# A nanobody against a Cro/CI family transcriptional regulator

## The starting interface

The starting design is a 117-residue nanobody, modelled with all three CDRs and part of its framework against a Cro/CI family transcriptional regulator from Pseudomonadota.

Target: MDALSRAVEIAKGQAALASAIGVKQQHVWNWLSRGRVPAEHCPAIERATAGAVRCEELRPDVAWGVLREQVEPTPEPAKAGA

Starting nanobody: EVQLVESGGGLVQPGGSLRLSCVGSGRTSSIISTGWYRQAPGQEPEFLARILDTGKIYYADSVKGRFTISRDLAKSTVYLQMDYLKPEDTAVYYCNALLSEPFRQAWGQGTQVTVSS

Here is the predicted structure of the unmutated complex.
Amino acid sequence: MDALSRAVEIAKGQAALASAIGVKQQHVWNWLSRGRVPAEHCPAIERATAGAVRCEELRPDVAWGVLREQVEPTPEPAKAGA
Amino acid sequence: EVQLVESGGGLVQPGGSLRLSCVGSGRTSSIISTGWYRQAPGQEPEFLARILDTGKIYYADSVKGRFTISRDLAKSTVYLQMDYLKPEDTAVYYCNALLSEPFRQAWGQGTQVTVSS
Repeated sequence: MDALSRAVEIAKGQAALASAIGVKQQHVWNWLSRGRVPAEHCPAIERATAGAVRCEELRPDVAWGVLREQVEPTPEPAKAGA
Repeated sequence: EVQLVESGGGLVQPGGSLRLSCVGSGRTSSIISTGWYRQAPGQEPEFLARILDTGKIYYADSVKGRFTISRDLAKSTVYLQMDYLKPEDTAVYYCNALLSEPFRQAWGQGTQVTVSS
């Protein structure tokens, strides 16, 4: 799973990514070891990487397109900063 | 806190080049990576490139070979060199910083790039 490894590097470590998405470091380590990210955590990883790693890359077997149809807004951080 | 300001956008003919700058200010030592994004009207934002504090670089496949990210640490500036520009590169270009402790993001206000004859 190349996408998860990229997310870990972008967040600057397994512990940092885990903290950013609200899980324990051991969860991230386990996902890396097994090569599989739970689908429920993919949106938080995408957000934590500012979209540099997408849900479709993390779990290509999941039909993310349906969810994107319902939640495709302009990015809010560019306007608000918070 | 960190503020980012993009510059260098403008009007350019197809095949031309532009160099964008993203100048950071404030607590820039908290930045763990900086990246470039673009958004065209009616489309979702697109990731282009990101440079980590270690110097490692990631590119989106759509811009590999044409766009180059780089940095000047003394000036707290990250650059995006864009070569062989095409009309489909027309968009507002944003820079984004990921910050440590707390883990947060900062976005610039964007700079317009228009590629047209």

Numbering is sequential along each chain, not by an antibody scheme. The binder's CDR1 and CDR2 cover the target's Arg6 to Lys12, a helical stretch ending in a loop. CDR3 reaches target Ala11, Ala20 and Arg47 to Ala50, while the framework rests on target Ala50, Ala52 and the C-terminal region.

Every structure, gain and loss described here is computed rather than measured. Each trial edits the incumbent, the best design so far, and is compared with it. Residues belong to the binder unless labelled as the target's.

## Contacts across the three CDRs

Trial 1 is p.Ile32Glu + p.Arg50Ile. Ile32 lies against target Ala11 and Lys12, and Arg50 against target Ile10. The variant scores below the incumbent. Glu32 keeps only the lysine contact, and although Ile50 still meets target Ile10, Tyr58 no longer does. A carboxylate may cover the target's alanine poorly, but this trial alone cannot separate the edits.

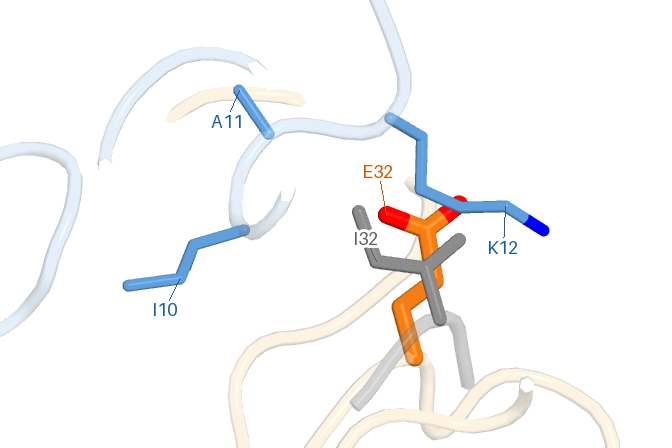
p.Ile32Glu beside target Ile10, Ala11 and Lys12, with the old side chain gray, the new one orange and target residues blue. In every panel, a dashed line is a polar contact in that particular model; some don't hold up in repeat predictions, and the text doesn't count them.

Trial 2, p.Ile32Gln + p.Arg104Gln + p.Gln105Trp, again replaces the isoleucine at target Ala11 and Lys12. Arg104 only grazes the target's last two residues, while Gln105 hydrogen-bonds to the backbone of target Arg47 and touches target Ala50. The combination is predicted to impair binding severely. No reliable pose emerges; losing both a hydrophobic contact and a backbone hydrogen bond is a possible cause.

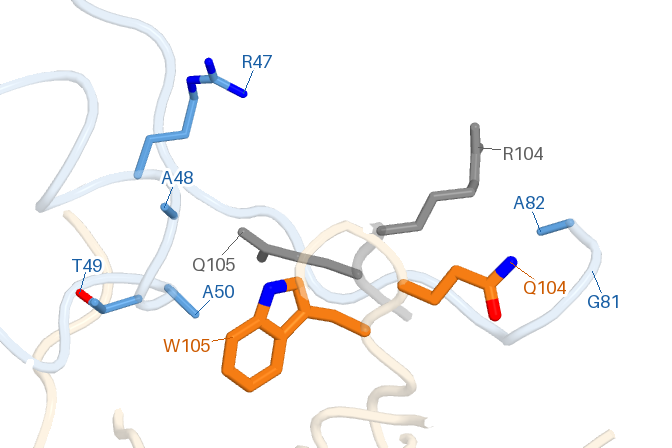
p.Gln105Trp and p.Arg104Gln with target Arg47 to Ala50, Gly81 and Ala82.

In trial 3, p.Tyr58Glu + p.Asn96Gln + p.Phe103Val, two aromatic rings go. Tyr58 covers target Arg6 and Ile10 and hydrogen-bonds to target Glu9, Phe103 sits on target Ala11, Ala20 and Ala48, and Asn96 brushes target Ala50. The variant underperforms badly in silico and cannot be placed with confidence. Glu58 might repel target Glu9, and valine may fall short of the alanines.

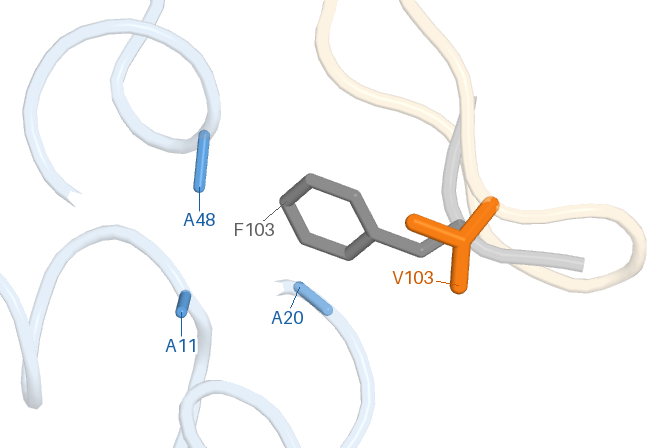
p.Phe103Val overlaid on the incumbent's pose, with target Ala11, Ala20 and Ala48.

Trial 4 makes p.Tyr58Trp alone, enlarging the ring at target Arg6, Glu9 and Ile10. It scores far below the incumbent. Tryptophan lacks the hydroxyl, but without a dependable pose the contacts cannot explain the result.

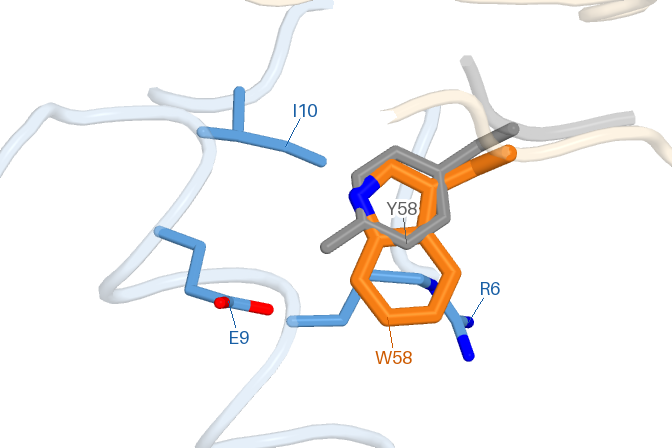
p.Tyr58Trp with target Arg6, Glu9 and Ile10.

## CDR3 and the neighbouring CDR1

Trial 5, p.Leu98Ile + p.Phe103Arg, alters the leucine on target Thr49 and the ring on the three target alanines. Predicted binding is greatly impaired, and the docking becomes uncertain. The alanines offer arginine no countercharge, though the earlier branching of isoleucine could also matter.

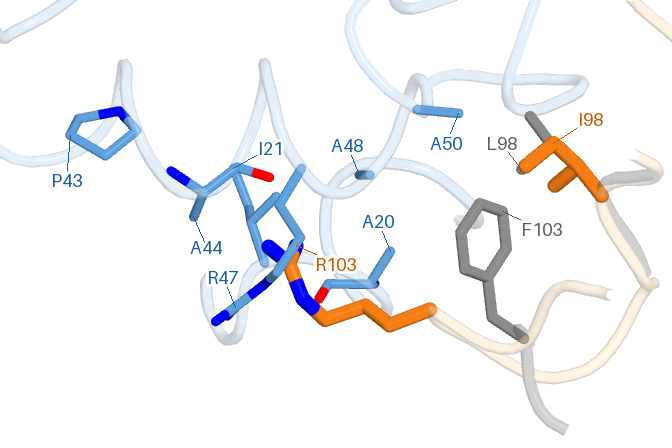
p.Phe103Arg and p.Leu98Ile overlaid on the incumbent's pose, with target residues including Ala20, Arg47, Ala48 and Ala50.

Trial 6 is p.Ser33Ile, at a CDR1 serine that just reaches target Ile10. This single edit underperforms by a wide margin in silico, leaving no trustworthy pose. There may be too little room for a branched side chain.

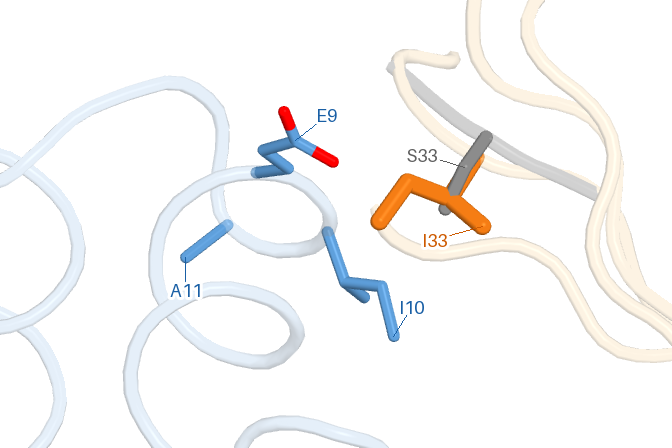
p.Ser33Ile overlaid on the incumbent's pose, with target Glu9, Ile10 and Ala11.

Trial 7, p.Leu98Phe + p.Phe103Leu, exchanges the side chains on target Thr49 and the alanine patch. The swap scores far below the incumbent and yields no settled pose. Since composition is unchanged, shape at one or both sites probably matters beyond hydrophobicity.

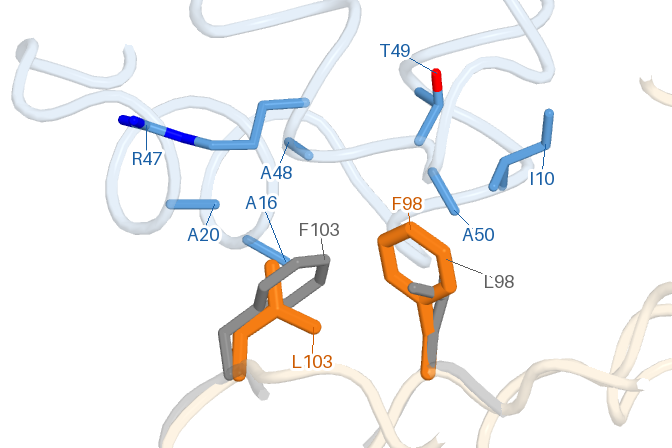
p.Phe103Leu and p.Leu98Phe overlaid on the incumbent's pose, with target residues including Ala20, Ala48 and Thr49.

Trial 8, p.Leu99Asp, changes a residue with no persistent target contact. It is predicted to impair binding. Aspartate makes no lasting contact either, so any effect is presumably indirect, perhaps through the conformation of CDR3.

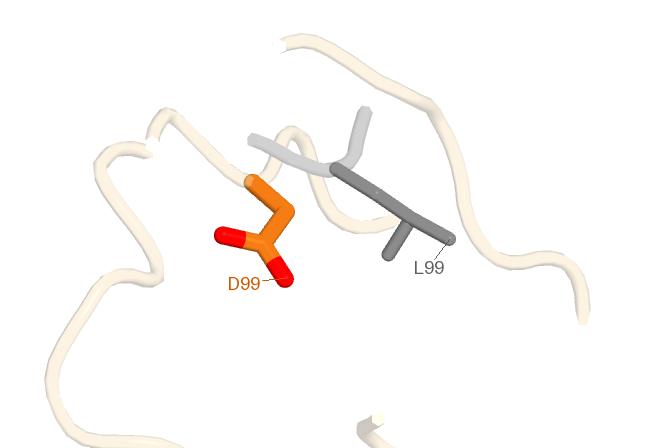
p.Leu99Asp, with no target residue near enough to draw.

## CDR2 and the surface around target Ile10

Trial 9 takes p.Arg50Ile by itself, replacing the arginine against target Ile10. The variant outperforms the starting design in silico and becomes the incumbent. Ile50 lightly touches target Ile10 and Ala52, Phe47 gains target Gly51, and Tyr58 loses target Ile10. A compact, uncharged side chain probably suits this nonpolar spot better than arginine. The result also implicates p.Ile32Glu in trial 1.

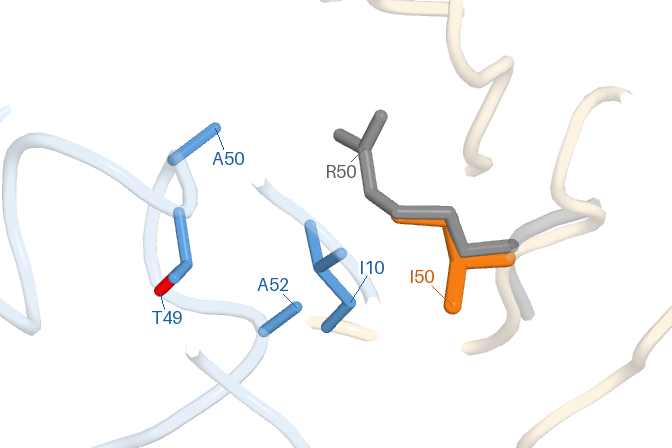
p.Arg50Ile with target Ile10, Thr49, Ala50 and Ala52.

Trial 10, p.Ile50Leu + p.Tyr58Arg, alters that light contact with target Ile10 and Ala52, along with the tyrosine at target Arg6 and Glu9. A large impairment of binding is predicted, with no convincing pose. Arg58 could pair with target Glu9 but would also face target Arg6; the leucine's share is unknown.

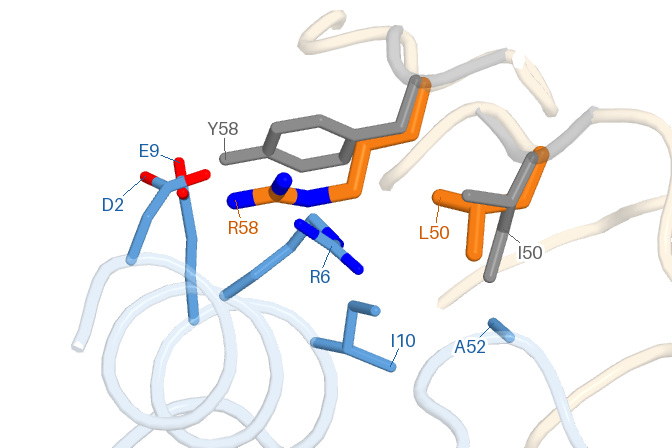
p.Tyr58Arg and p.Ile50Leu overlaid on the incumbent's pose, with target Asp2, Arg6, Glu9, Ile10 and Ala52.

Trial 11 is p.Leu98Pro, at the CDR3 contact with target Thr49. The design scores far below the incumbent, and its placement is unresolved. Proline shortens the side chain and constrains the backbone, either of which could disturb the loop's fit.

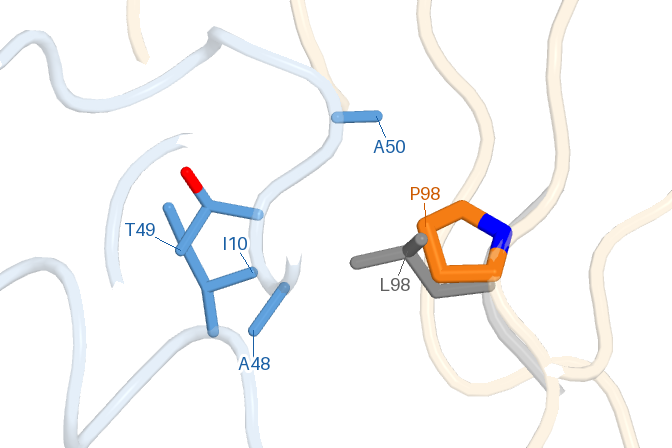
p.Leu98Pro overlaid on the incumbent's pose, with target Ile10 and Ala48 to Ala50.

Trial 12 combines p.Lys56Arg + p.Tyr58Phe + p.Leu98Met. Lys56 forms a salt bridge with target Glu9, Tyr58 hydrogen-bonds to that glutamate and touches target Arg6, and Leu98 meets target Thr49. Conservative as they are, the edits together underperform markedly in silico. Arg56 keeps the bridge and packs against the glutamate, Phe58 retains only target Arg6, and both Met98 and Trp107 gain target Ala50. The lost hydrogen bond may contribute, but the contacts give no clear explanation for so large a drop.

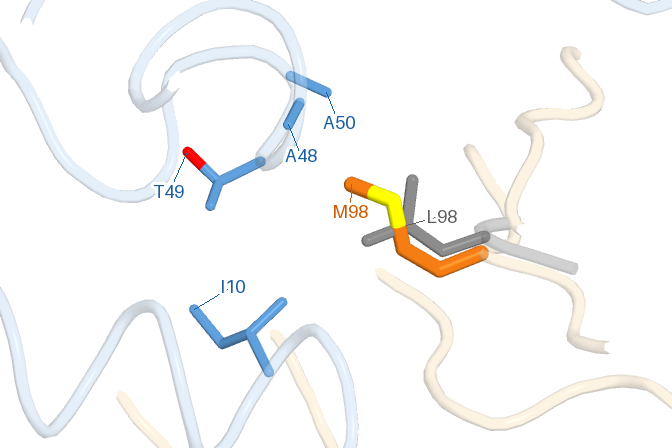
p.Leu98Met with target Ile10 and Ala48 to Ala50.

Trial 13, p.Leu52Met, replaces the leucine on target Glu9 and Ile10. It is predicted to impair binding greatly, and no firm pose is found. The site may prefer a compact, branched side chain to a long, flexible one.

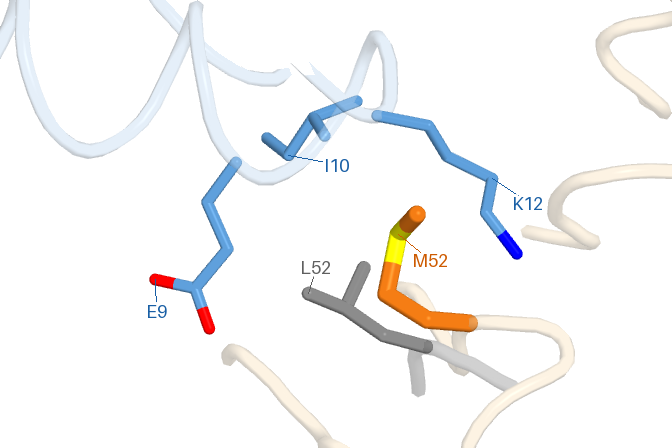
p.Leu52Met with target Glu9, Ile10 and Lys12.

## The alanine patch and target Ile10

In trial 14, p.Ser33Asp + p.Phe103Trp, the serine skimming target Ile10 gains a charge and the ring on the target alanines grows. The pair scores far below the incumbent, without a credible pose. Burying a carboxylate or crowding the patch could each account for this.

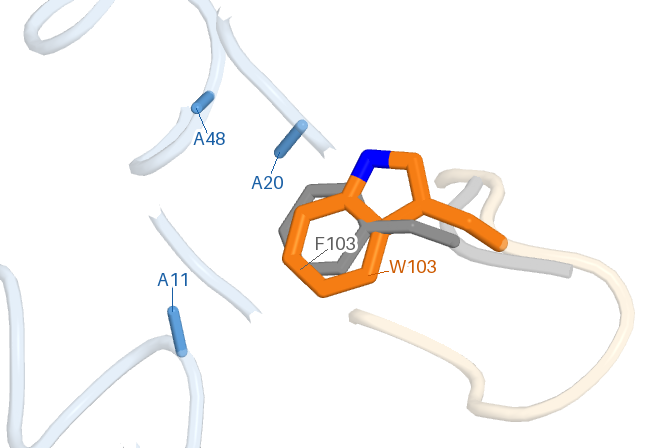
p.Phe103Trp overlaid on the incumbent's pose, with target Ala11, Ala20 and Ala48.

Trial 15 makes p.Ile50Trp, where isoleucine lightly meets target Ile10 and Ala52. In silico it underperforms heavily, and the complex is poorly defined. The rigid indole is probably too broad for this space.

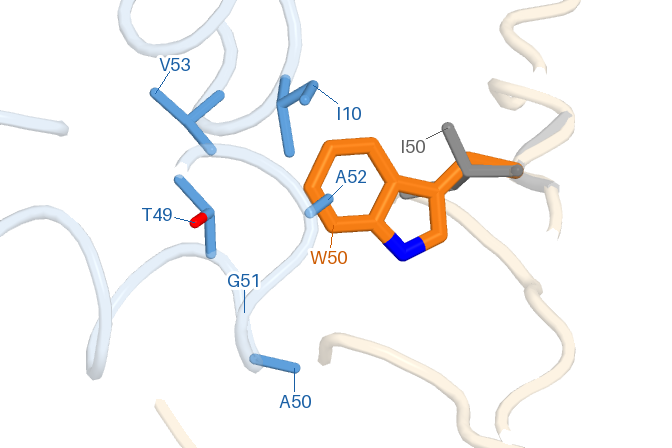
p.Ile50Trp overlaid on the incumbent's pose, with target Ile10 and Thr49 to Val53.

Trial 16 is p.Leu52Ile + p.Tyr58Trp + p.Phe103Met. Leu52 touches target Glu9 and Ile10, Tyr58 target Arg6 and Glu9, and Phe103 the three target alanines. The set is predicted to improve binding, and all three edits are carried forward. Ile52 keeps both contacts, Trp58 spans target Arg6, Glu9 and Ile10 without the hydrogen bond, and Met103 holds target Ala11 and Ala20. Lys56 gains packing on target Glu9, while Tyr37 loses a hydrogen bond to the backbone of target Thr49 and Trp107 leaves target Pro77.

Broader coverage of the helix may help, though no edit can be credited alone. Given trial 4, Trp58 apparently depends on its background, perhaps on the room left by Ile50 or Ile52.

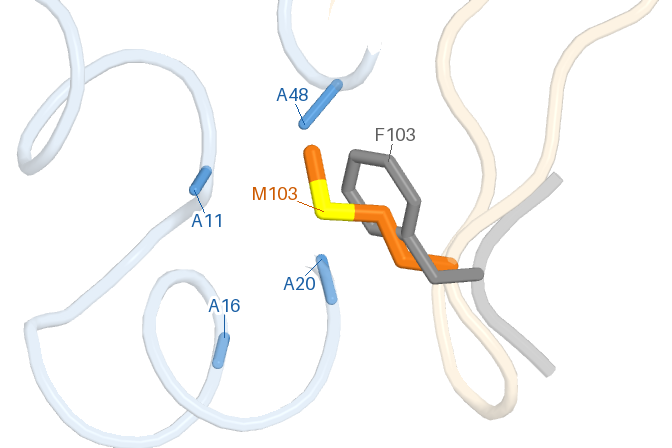
p.Phe103Met with target Ala11, Ala16, Ala20 and Ala48.

Trial 17, p.Ser33Ala + p.Pro102Gly, changes the serine grazing target Ile10 and a proline with no stable target contact. The variant scores above the incumbent and replaces it. Ala33 still only skims the isoleucine, Gly102 brushes target Ala20, and Met103 gains target Ala48 and Thr49. A more flexible loop may let the methionine settle in, although the two edits are not tested separately.

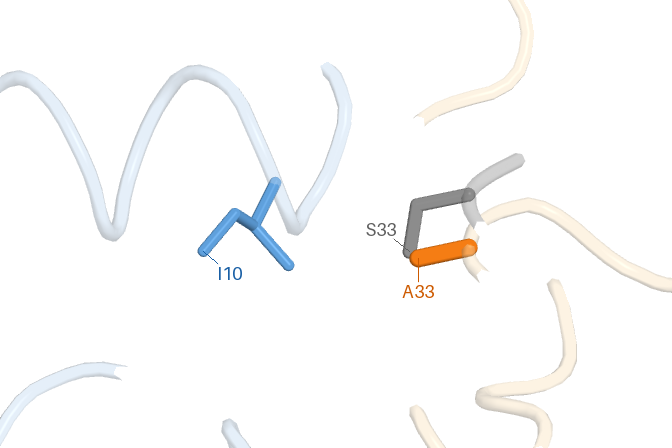
p.Ser33Ala beside target Ile10.

## The CDR1 and CDR3 contacts

Trial 18 is p.Ile32Gln + p.Asn96Leu + p.Gln105Ile. Ile32 covers target Ala11 and Lys12, Asn96 grazes target Ala50, and Gln105 touches that alanine and hydrogen-bonds to the backbone of target Arg47. The result scores far below the incumbent. Gln32 trades target Ala11 for a hydrogen bond to the backbone of target Ile10. Leu96 and Ile105 both meet target Ala50, but the bond to target Arg47 disappears. Met103 exchanges target Ala48 and Thr49 for Ile10, and Ile52 loses target Glu9. The new contacts seem not to repay those displaced.

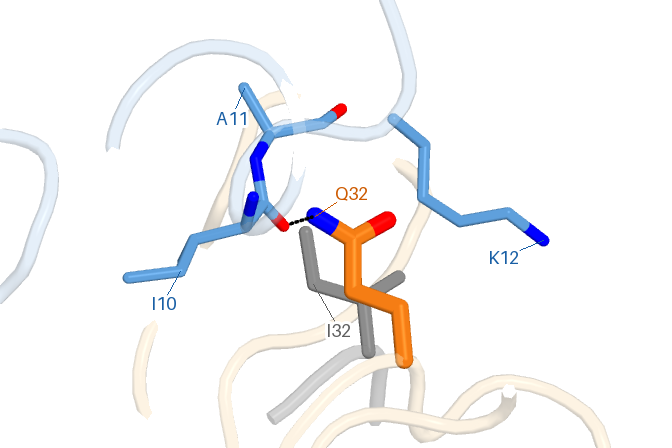
p.Ile32Gln with target Ile10, Ala11 and Lys12.

Trial 19, p.Ile32Trp + p.Leu98Trp + p.Met103Arg, replaces the isoleucine on target Ala11 and Lys12, the leucine on target Thr49, and the methionine among target Ala11, Leu17, Ala20, Ala48 and Thr49. Binding is predicted to be strongly impaired. Trp32 hydrogen-bonds to the backbone of target Glu9 and Ile10 but loses target Ala11, and Trp98 adds target Ile10 and Ala50. Arg103 retains only target Ala20, Ile52 loses both its contacts, and Asp53 stops packing against target Lys12. The bulky rings may push CDR2 away while arginine leaves the nonpolar patch largely uncovered.

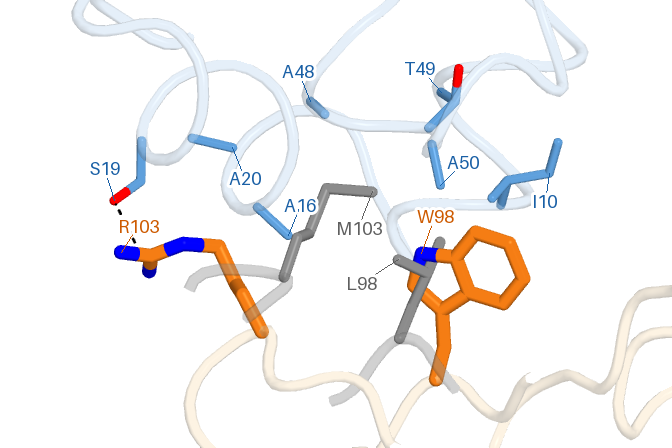
p.Met103Arg and p.Leu98Trp with target residues including Ile10, Ala20 and Ala48 to Ala50.

## The interface as a whole

The best design comes from trial 17 and carries p.Ser33Ala + p.Arg50Ile + p.Leu52Ile + p.Tyr58Trp + p.Pro102Gly + p.Phe103Met. It far outperforms the starting design in silico, with a confidently predicted interface.

Final nanobody: EVQLVESGGGLVQPGGSLRLSCVGSGRTSSIIATGWYRQAPGQEPEFLAIIIDTGKIWYADSVKGRFTISRDLAKSTVYLQMDYLKPEDTAVYYCNALLSEGMRQAWGQGTQVTVSS

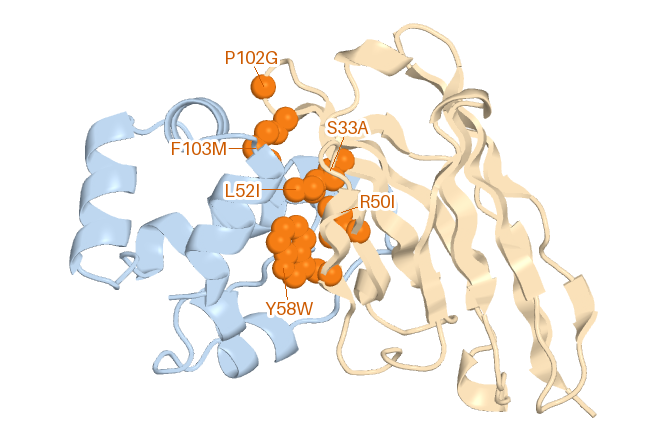
The final complex, with the target pale blue, the binder pale orange and side chains that differ from the start as orange spheres.

The predictions favor closely fitted nonpolar side chains around target Ile10: isoleucine at binder positions 50 and 52, with tryptophan at 58 in that setting. Met103, next to Gly102, covers the patch formed by target Ala11, Leu17, Ala20, Ala48 and Thr49. Position 33 does best small and uncharged. Ile32 on target Ala11 and Lys12, and Leu98 on target Thr49, are worth keeping, since every variant replacing either scores lower.

Polar contacts border this core. Asp53 pairs with target Lys12 and Lys56 with target Glu9, while Gln105 and Tyr37 hydrogen-bond to the backbone of target Arg47 and Ala50, respectively. These persist in the best design, though none is tested alone.

The predictions disfavor charge at binder positions 32, 50 and 99, bulk at 33, tryptophan at 50, methionine at 52 and proline at 98. Variants with a charged residue at 58 or 103 also fare poorly, though always alongside other edits. Even conservative substitutions are best judged together with their neighbours.